# Mutating a minibinder against a clostridial molecular chaperone

The target was a molecular chaperone from Clostridia, or possibly one domain of it.

Target sequence: MDDYRQQQIDVLKEAVPYSEKLIGAIEKVSDELAGVPFPETHDAVNVIIEGLNWLFEVYNGTKDIIEAGAVDEAEANSGVKELSEAVKADDDVAVSKALVRLSTFVKQLHDAGSRLINE

Starting binder sequence: QERESPLEQAERMERAKRAFMRYERAVIEDIEAIEARGAGEHGEEVLELLYELAEAFAPARKILGLD

The two are predicted to dock like this:
């Protein structure tokens, strides 16, 4: 196994368990946005966006070793556009919906990465 | 034939490392800001969420070669 392939595996070994934490954060924050958000709720949205950005870069750097088609790229890209529009509109309910949609990407990456690293 | 070069591979890994460092900073900055102003009636729940996200930073930095 070459150094690059090992780097890809190492990144997934960290990102997979971390994606579980991010999914939980998305669920909590999206619930708050759909109901009664607080200033700290919006602070957490920014953190989730940065976590999603990290997981997108992990995916881009590792997709050649994970199962082809395991991540629906078109759906993920549509979710990013939806989130960007919701944030620009300052629409908490729309942000909530976009985050839930993007949790699908996180779940797909988690599951595909888990299958690879647990072989 | 177009093939990903070793330079392109390294750039992808560097982008992932940079994105992680941005994420880490965002979490830490939020924790510090909320702690400094005092958590409100629901701020403690967000703070706990941020602490949970931060728990994995030291192992992640070690695996990524960032420490």
């Amino acid at each position: 196994m070459d150094d690059y392939r090992q780097q890809q595996i190492d990144v997934l070994k960290e990102a997979v368990p971390y994606s579980e934490k991010l999914i939980g954060a998305i669920e909590k924050v999206s619930d708050e946005l759909a109901g009664v958000p607080f200033p700290e709720t919006h602070d957490a949205v920014n953190v989730i966006i940065e976590g999603l950005n990290w997981l997108f870069e992990v995916y881009n750097g590792t997709k050649d070793i994970i199962e082809a088609g395991a991540v629906d790229e078109a759906e993920a890209n549509s979710g990013v556009k939806e989130l960007s529009e919701a944030v620009k509109a300052d629409d908490d309910v729309a942000v909530s919906k976009a985050l839930v949609r993007l949790s699908t990407f996180v779940k797909q990456l988690h599951d595909a990465g888990s299958r690879l690293i647990n072989e | 034939q177009e093939r990903e070069s070793p330079l392109e591979q390294a750039e992808r890994m560097e982008r992932a490392k940079r994105a992680f460092m941005r994420y880490e900073r965002a979490v830490i900055e939020d924790i510090e800001a909320i702690e400094a102003r005092g958590a409100g009636e629901h701020g403690e729940e967000v703070l706990e969420l941020l602490y949970e996200l931060a728990e994995a930073f030291a192992p992640a930095r070690k695996i990524l070669g960032l420490d």

All structures and effects on binding described here are a model's predictions, presumably reasonable but not measured.

## A19I

Replacing binder A19 with isoleucine greatly reduced predicted binding, so the starting design remained the template for further mutation. In helix 1, the alanine had rested against target W54 and E57. Isoleucine also reached target N53, but binder M13 lost target G61 and binder A16 lost target E57. The bulkier side chain may have propped the helix away from the surface.

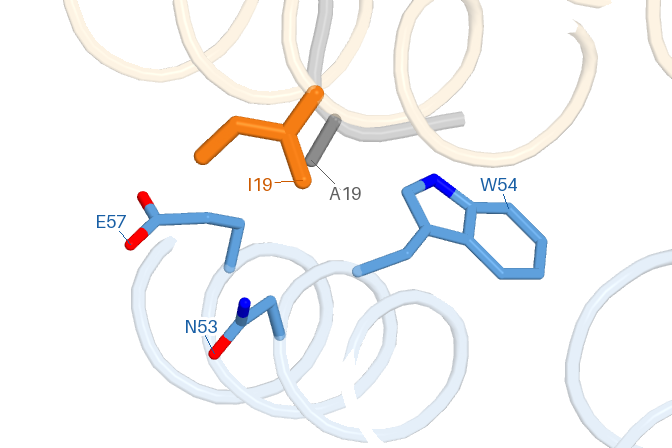
A19I is shown with the old side chain in gray, the new one in orange, and target N53, W54 and E57 in blue. In every panel, a dashed line is a polar contact in that particular model; the text goes by what most predictions agree on, which may be fewer bonds.

## F20V

Predicted affinity was much lower with F20V in helix 1. The phenylalanine had lain against target W54, a partner that the short valine might struggle to reach. The variant could not be placed reliably on the target, so its contacts could not confirm this explanation.

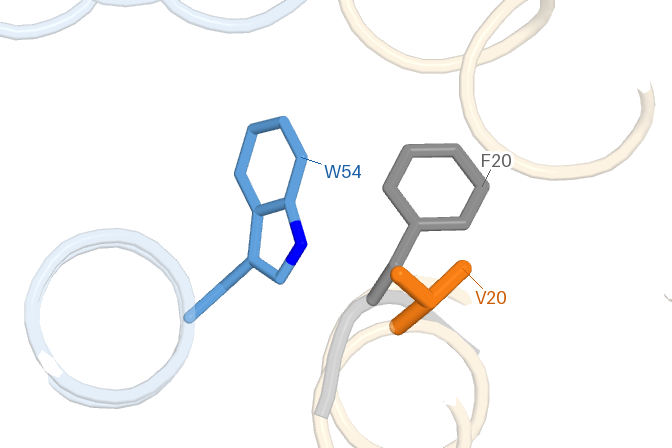
F20V is shown beside target W54.

## A56V

A56V, in helix 2, greatly improved predicted binding and became the template. Alanine had touched only target Y18, whereas valine reached both Y18 and W54. Nearby, binder P59 gained target E14 and binder I63 gained target V11. A better hydrophobic fit against the aromatic rings apparently outweighed the losses, which included a hydrogen bond from the backbone of binder L53 to target Y18.

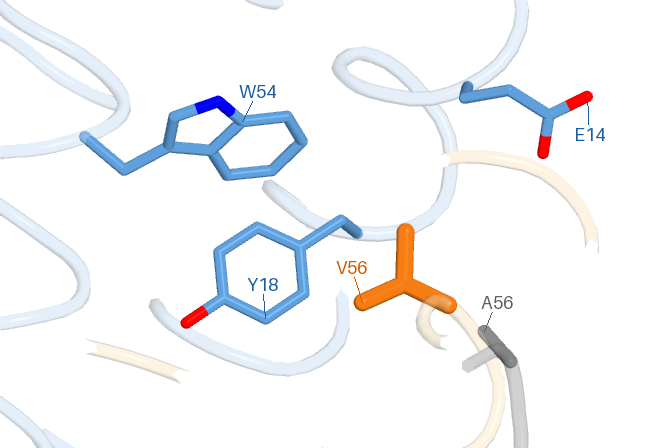
A56V is shown with target E14, Y18 and W54.

## R22A/L53Y/V56A

The variant R22A/L53Y/V56A had lower predicted affinity than the template. R22A removed a salt bridge from helix 1 to target E50. In helix 2, Y53 kept target K21 but exchanged Y18 and A25 for V47, while A56 made no lasting contact. Undoing the favorable valine plausibly contributed, although the three effects were not separated.

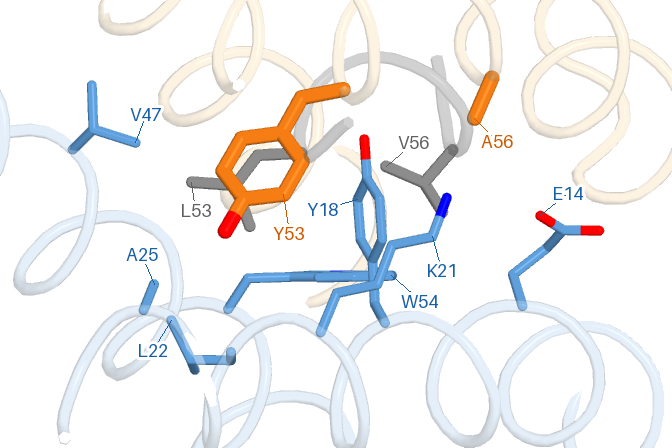
L53Y and V56A appear among target residues including Y18, K21, A25, V47 and W54.

## V46M

With V46M, predicted binding improved, and the mutation joined A56V in the template. Valine in helix 2 had met target E40, and the longer, flexible methionine extended to target A44 as well. Binder D30 also gained a hydrogen bond to the backbone of that alanine. Methionine probably filled space that valine had left open.

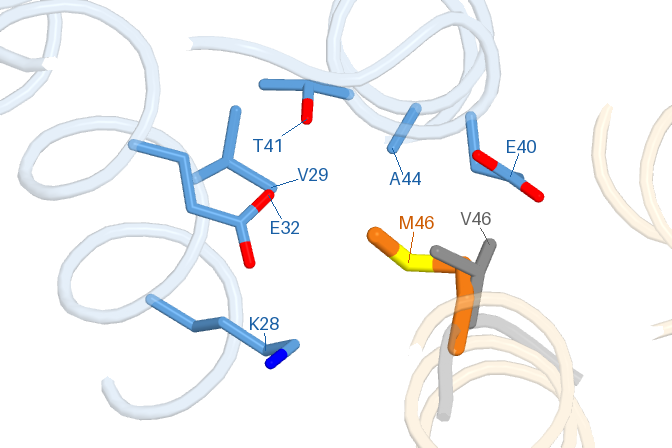
V46M is shown with its target surroundings, including E40, T41 and A44.

## Y23S

Y23S lowered predicted affinity. The helix 1 tyrosine had hydrogen-bonded to target Y18 while nestling against Y18, E50 and G51. Serine retained the hydrogen bond and the E50 contact but gave up the remaining packing, and binder V56 lost target W54. The hydrogen bond alone seemed insufficient to replace the ring.

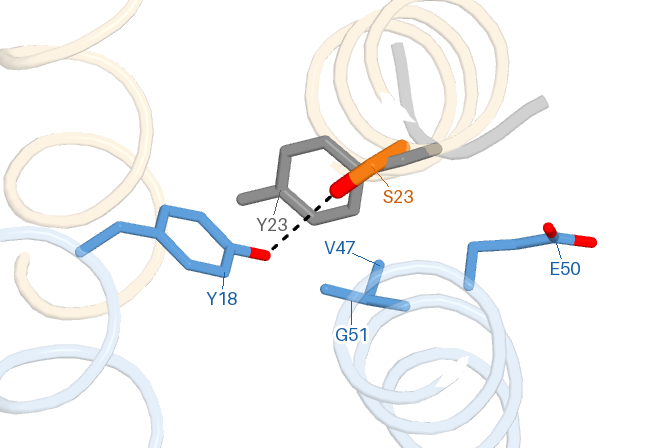
Y23S is shown with target Y18, V47, E50 and G51.

## Q9R/Y23F/V56I

Together, Q9R/Y23F/V56I reduced predicted binding. Binder R9 in helix 1 still touched target Y4, and binder I56 still touched target Y18 and W54. Binder F23 preserved the ring's packing but lacked the hydroxyl that had bonded to target Y18. That missing bond was a reasonable suspect, though the added charge at 9 or bulk at 56 could also have mattered.

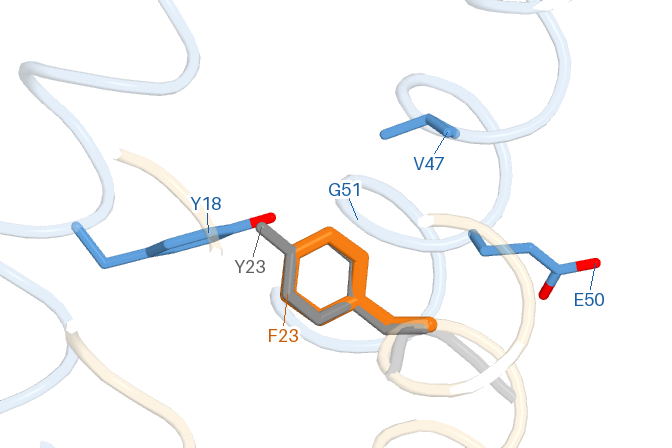
Y23F appears beside target Y18, V47, E50 and G51.

## L53G

Predicted binding was sharply reduced by L53G. Leucine had covered target K21 and A25, whereas glycine only grazed Y18 and K21. Binder Y23 also lost its hydrogen bond to target Y18. Glycine removes hydrophobic surface and tends to destabilize helices, and either effect could have contributed.

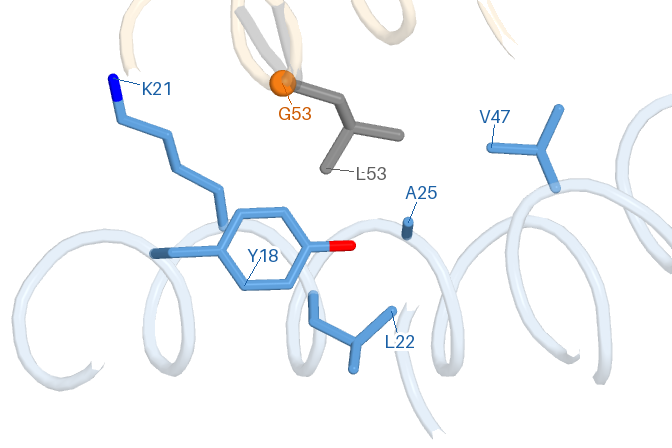
L53G is shown with target Y18, K21, L22, A25 and V47.

## Q1Y/A26Q/I63Y

The combination Q1Y/A26Q/I63Y gave much lower predicted affinity. Position 1, in the binder's N-terminal loop, had no stable partner before or after. In helix 1, Q26 kept target V47 and E50 and added N46, while Y63 in helix 2 kept target D10 and E14 but lost V11. Crowding at 26 or the lost hydrophobic contact at 63 might have been responsible.

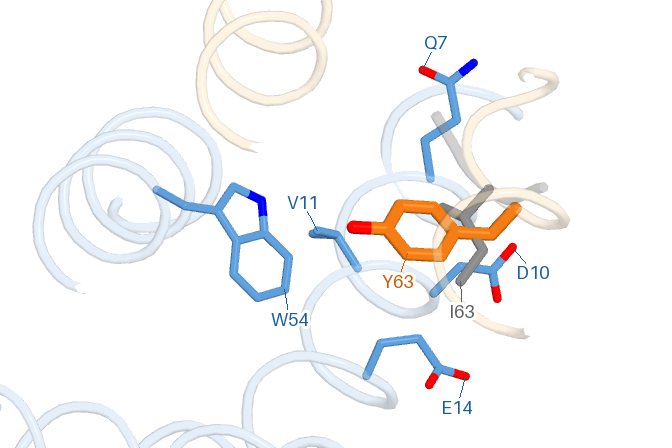
I63Y is shown with target Q7, D10, V11, E14 and W54.

## D30Y

D30Y, in helix 1, strongly reduced predicted binding. The aspartate had sat near the similarly charged target D43, but had also hydrogen-bonded to the backbone of target A44. Tyrosine bonded to the backbone of target E40 instead. Meanwhile, binder M46 left target E40 and A44 for K28, and binder V27 lost target V47. The ring seemingly displaced useful neighbors, costing more than any relief of charge repulsion gained.

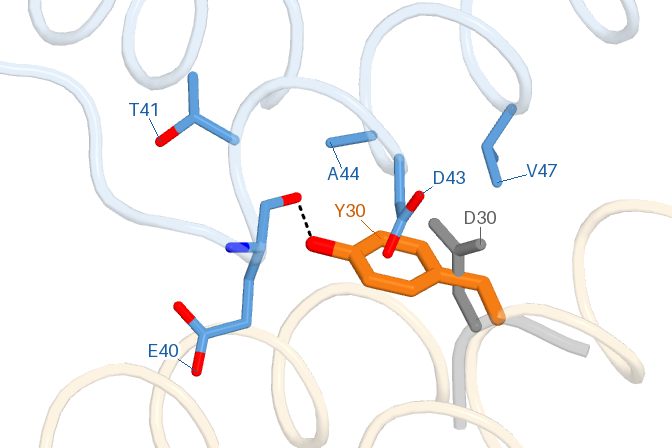
D30Y appears with target E40, T41, D43, A44 and V47.

## E55P

Predicted affinity was lower for E55P. The glutamate had formed a salt bridge with target K21, and proline found no consistent partner. Because proline lacks a backbone amide hydrogen, it may also have disturbed helix 2.

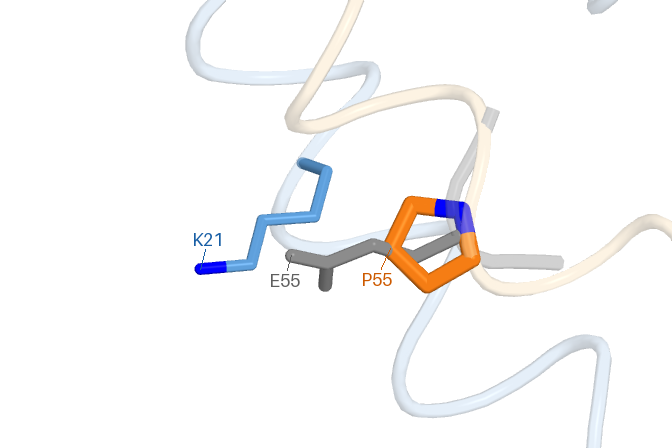
E55P is shown beside target K21.

## R22N/Y23N/R37E

Mutating helix 1 with R22N/Y23N/R37E reduced predicted binding. The salt bridges from binder R22 to target E50 and from binder R37 to target E40 both disappeared. Binder N23 hydrogen-bonded to target Y18 and the G51 backbone, but offered less packing than tyrosine. Losing positive charge opposite this acidic surface probably hurt, though no mutation could be blamed individually.

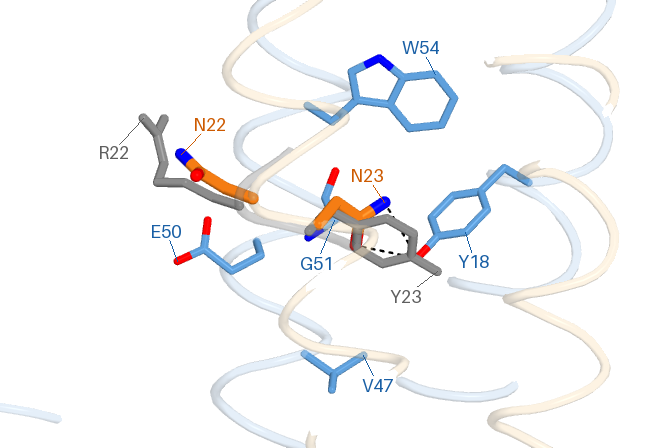
Y23N and R22N are shown with target Y18, V47, E50, G51 and W54.

## A10L

A10L left predicted binding essentially unchanged and was not carried forward. Neither side chain at this helix 1 position engaged the target persistently, which likely explained the tolerance. A new contact between binder A60 and target W54 brought no evident benefit.

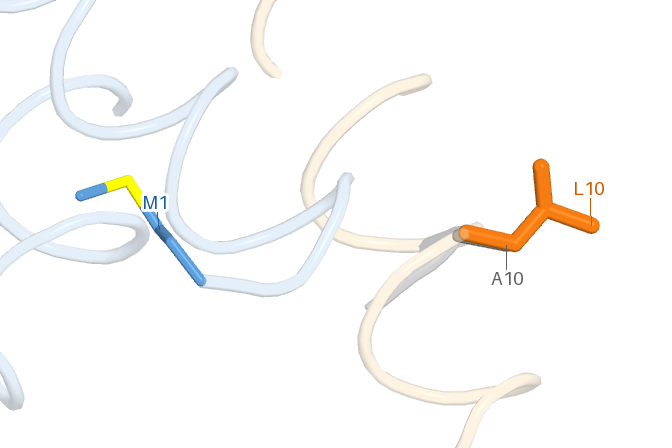
A10L is shown with target M1.

## P59H

The P59H variant had lower predicted affinity. Histidine in helix 2 kept proline's contact with target E14 and added a hydrogen bond to it, but binder V56 lost target W54. The polar gain may have been worth less than the hydrophobic contact given up.

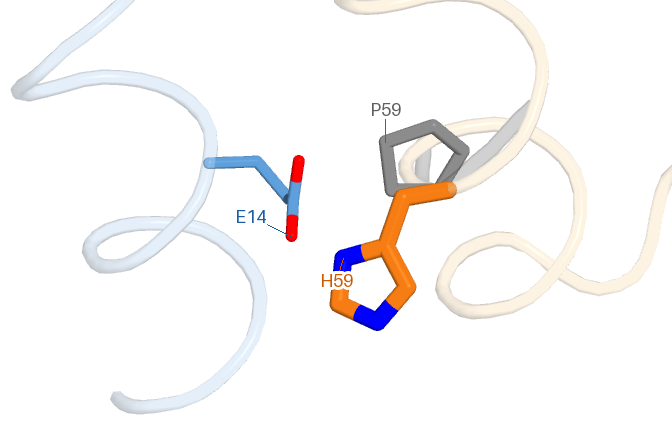
P59H appears beside target E14.

## R12P/F20Y/V56W

Predicted binding was greatly reduced with R12P/F20Y/V56W. Binder R12 had lain against target N60 and G61, whereas proline only brushed target Y4 and G61 and may have strained helix 1. Binder Y20 retained target W54. At position 56, tryptophan traded target Y18 and W54 for P17 and K21, suggesting it was too large for valine's site, although its share of the loss was not isolated.

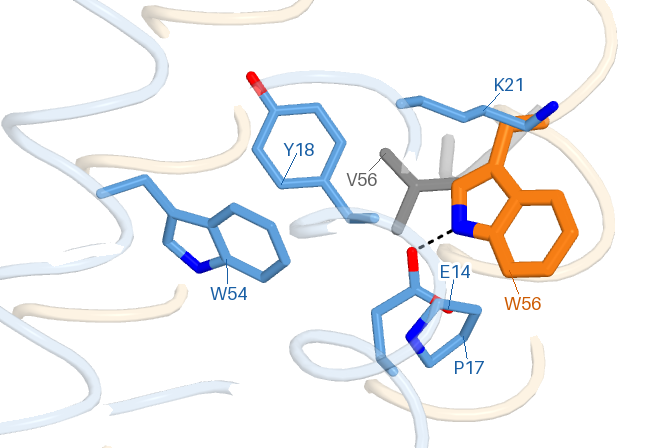
V56W is shown with target E14, P17, Y18, K21 and W54.

## Q1S/E4P/L64F

Q1S/E4P/L64F gave higher predicted affinity and became the template. Loop positions 1 and 4 had hardly engaged the target, but now binder S1 met target D64, and binder P4 met target Y4 and D64. In helix 2, F64 settled against target V11 and W54, which leucine had only skimmed. Binder A16 also gained a backbone hydrogen bond to target W54. Either end of the binder, or both, could have supplied the benefit.

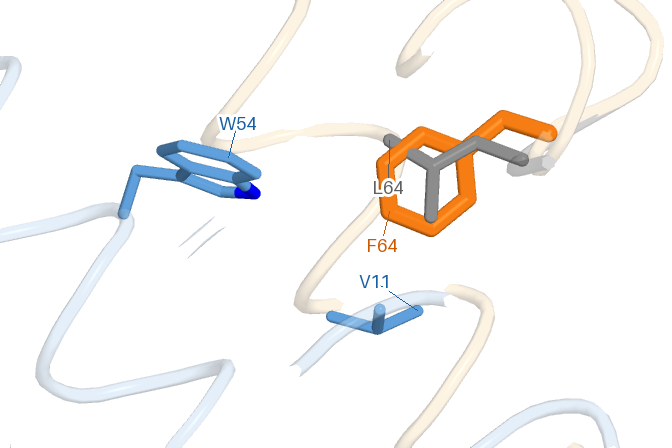
L64F is shown with target V11 and W54.

## The resulting design and the target's preferences

The best variant carried Q1S/E4P/V46M/A56V/L64F. Its interface was modelled with confidence, and its predicted affinity was much higher than that of the starting design.

Final binder sequence: SERPSPLEQAERMERAKRAFMRYERAVIEDIEAIEARGAGEHGEEMLELLYELAEVFAPARKIFGLD

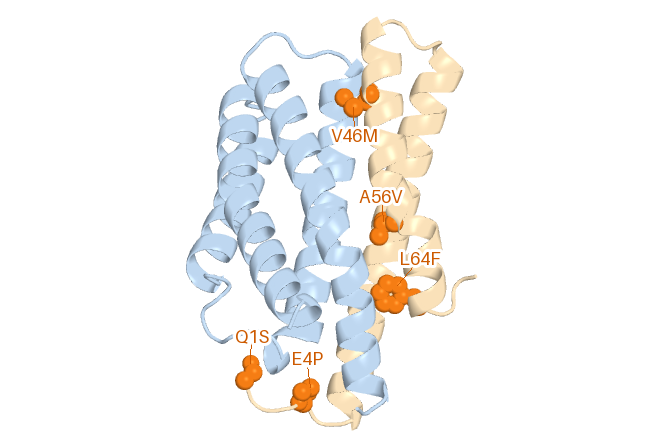
The whole final complex is shown with the target in pale blue, the binder in pale orange, and side chains that differ from the start as orange spheres.

The predictions favored well-fitted hydrophobic side chains around target Y18 and W54: phenylalanine at binder position 20, valine at 56, and tyrosine at 23 to supply both a ring and a hydrogen bond. Further along, they favored leucine at 53 against target K21 and A25, and methionine at 46 reaching target A44. Binder S1, P4 and F64 were supported only as a group.

Among charged residues, the predictions favored binder E55 opposite target K21. Less certainly, since they were changed only in combinations, binder R22 and R37 suited target E50 and E40.

The predictions argued against adding bulk at binder A19 or D30, shrinking F20, Y23 or L53, and placing proline at 55, histidine at 59 or, probably, tryptophan at 56. New contacts often failed to improve predicted binding when neighboring residues lost their own.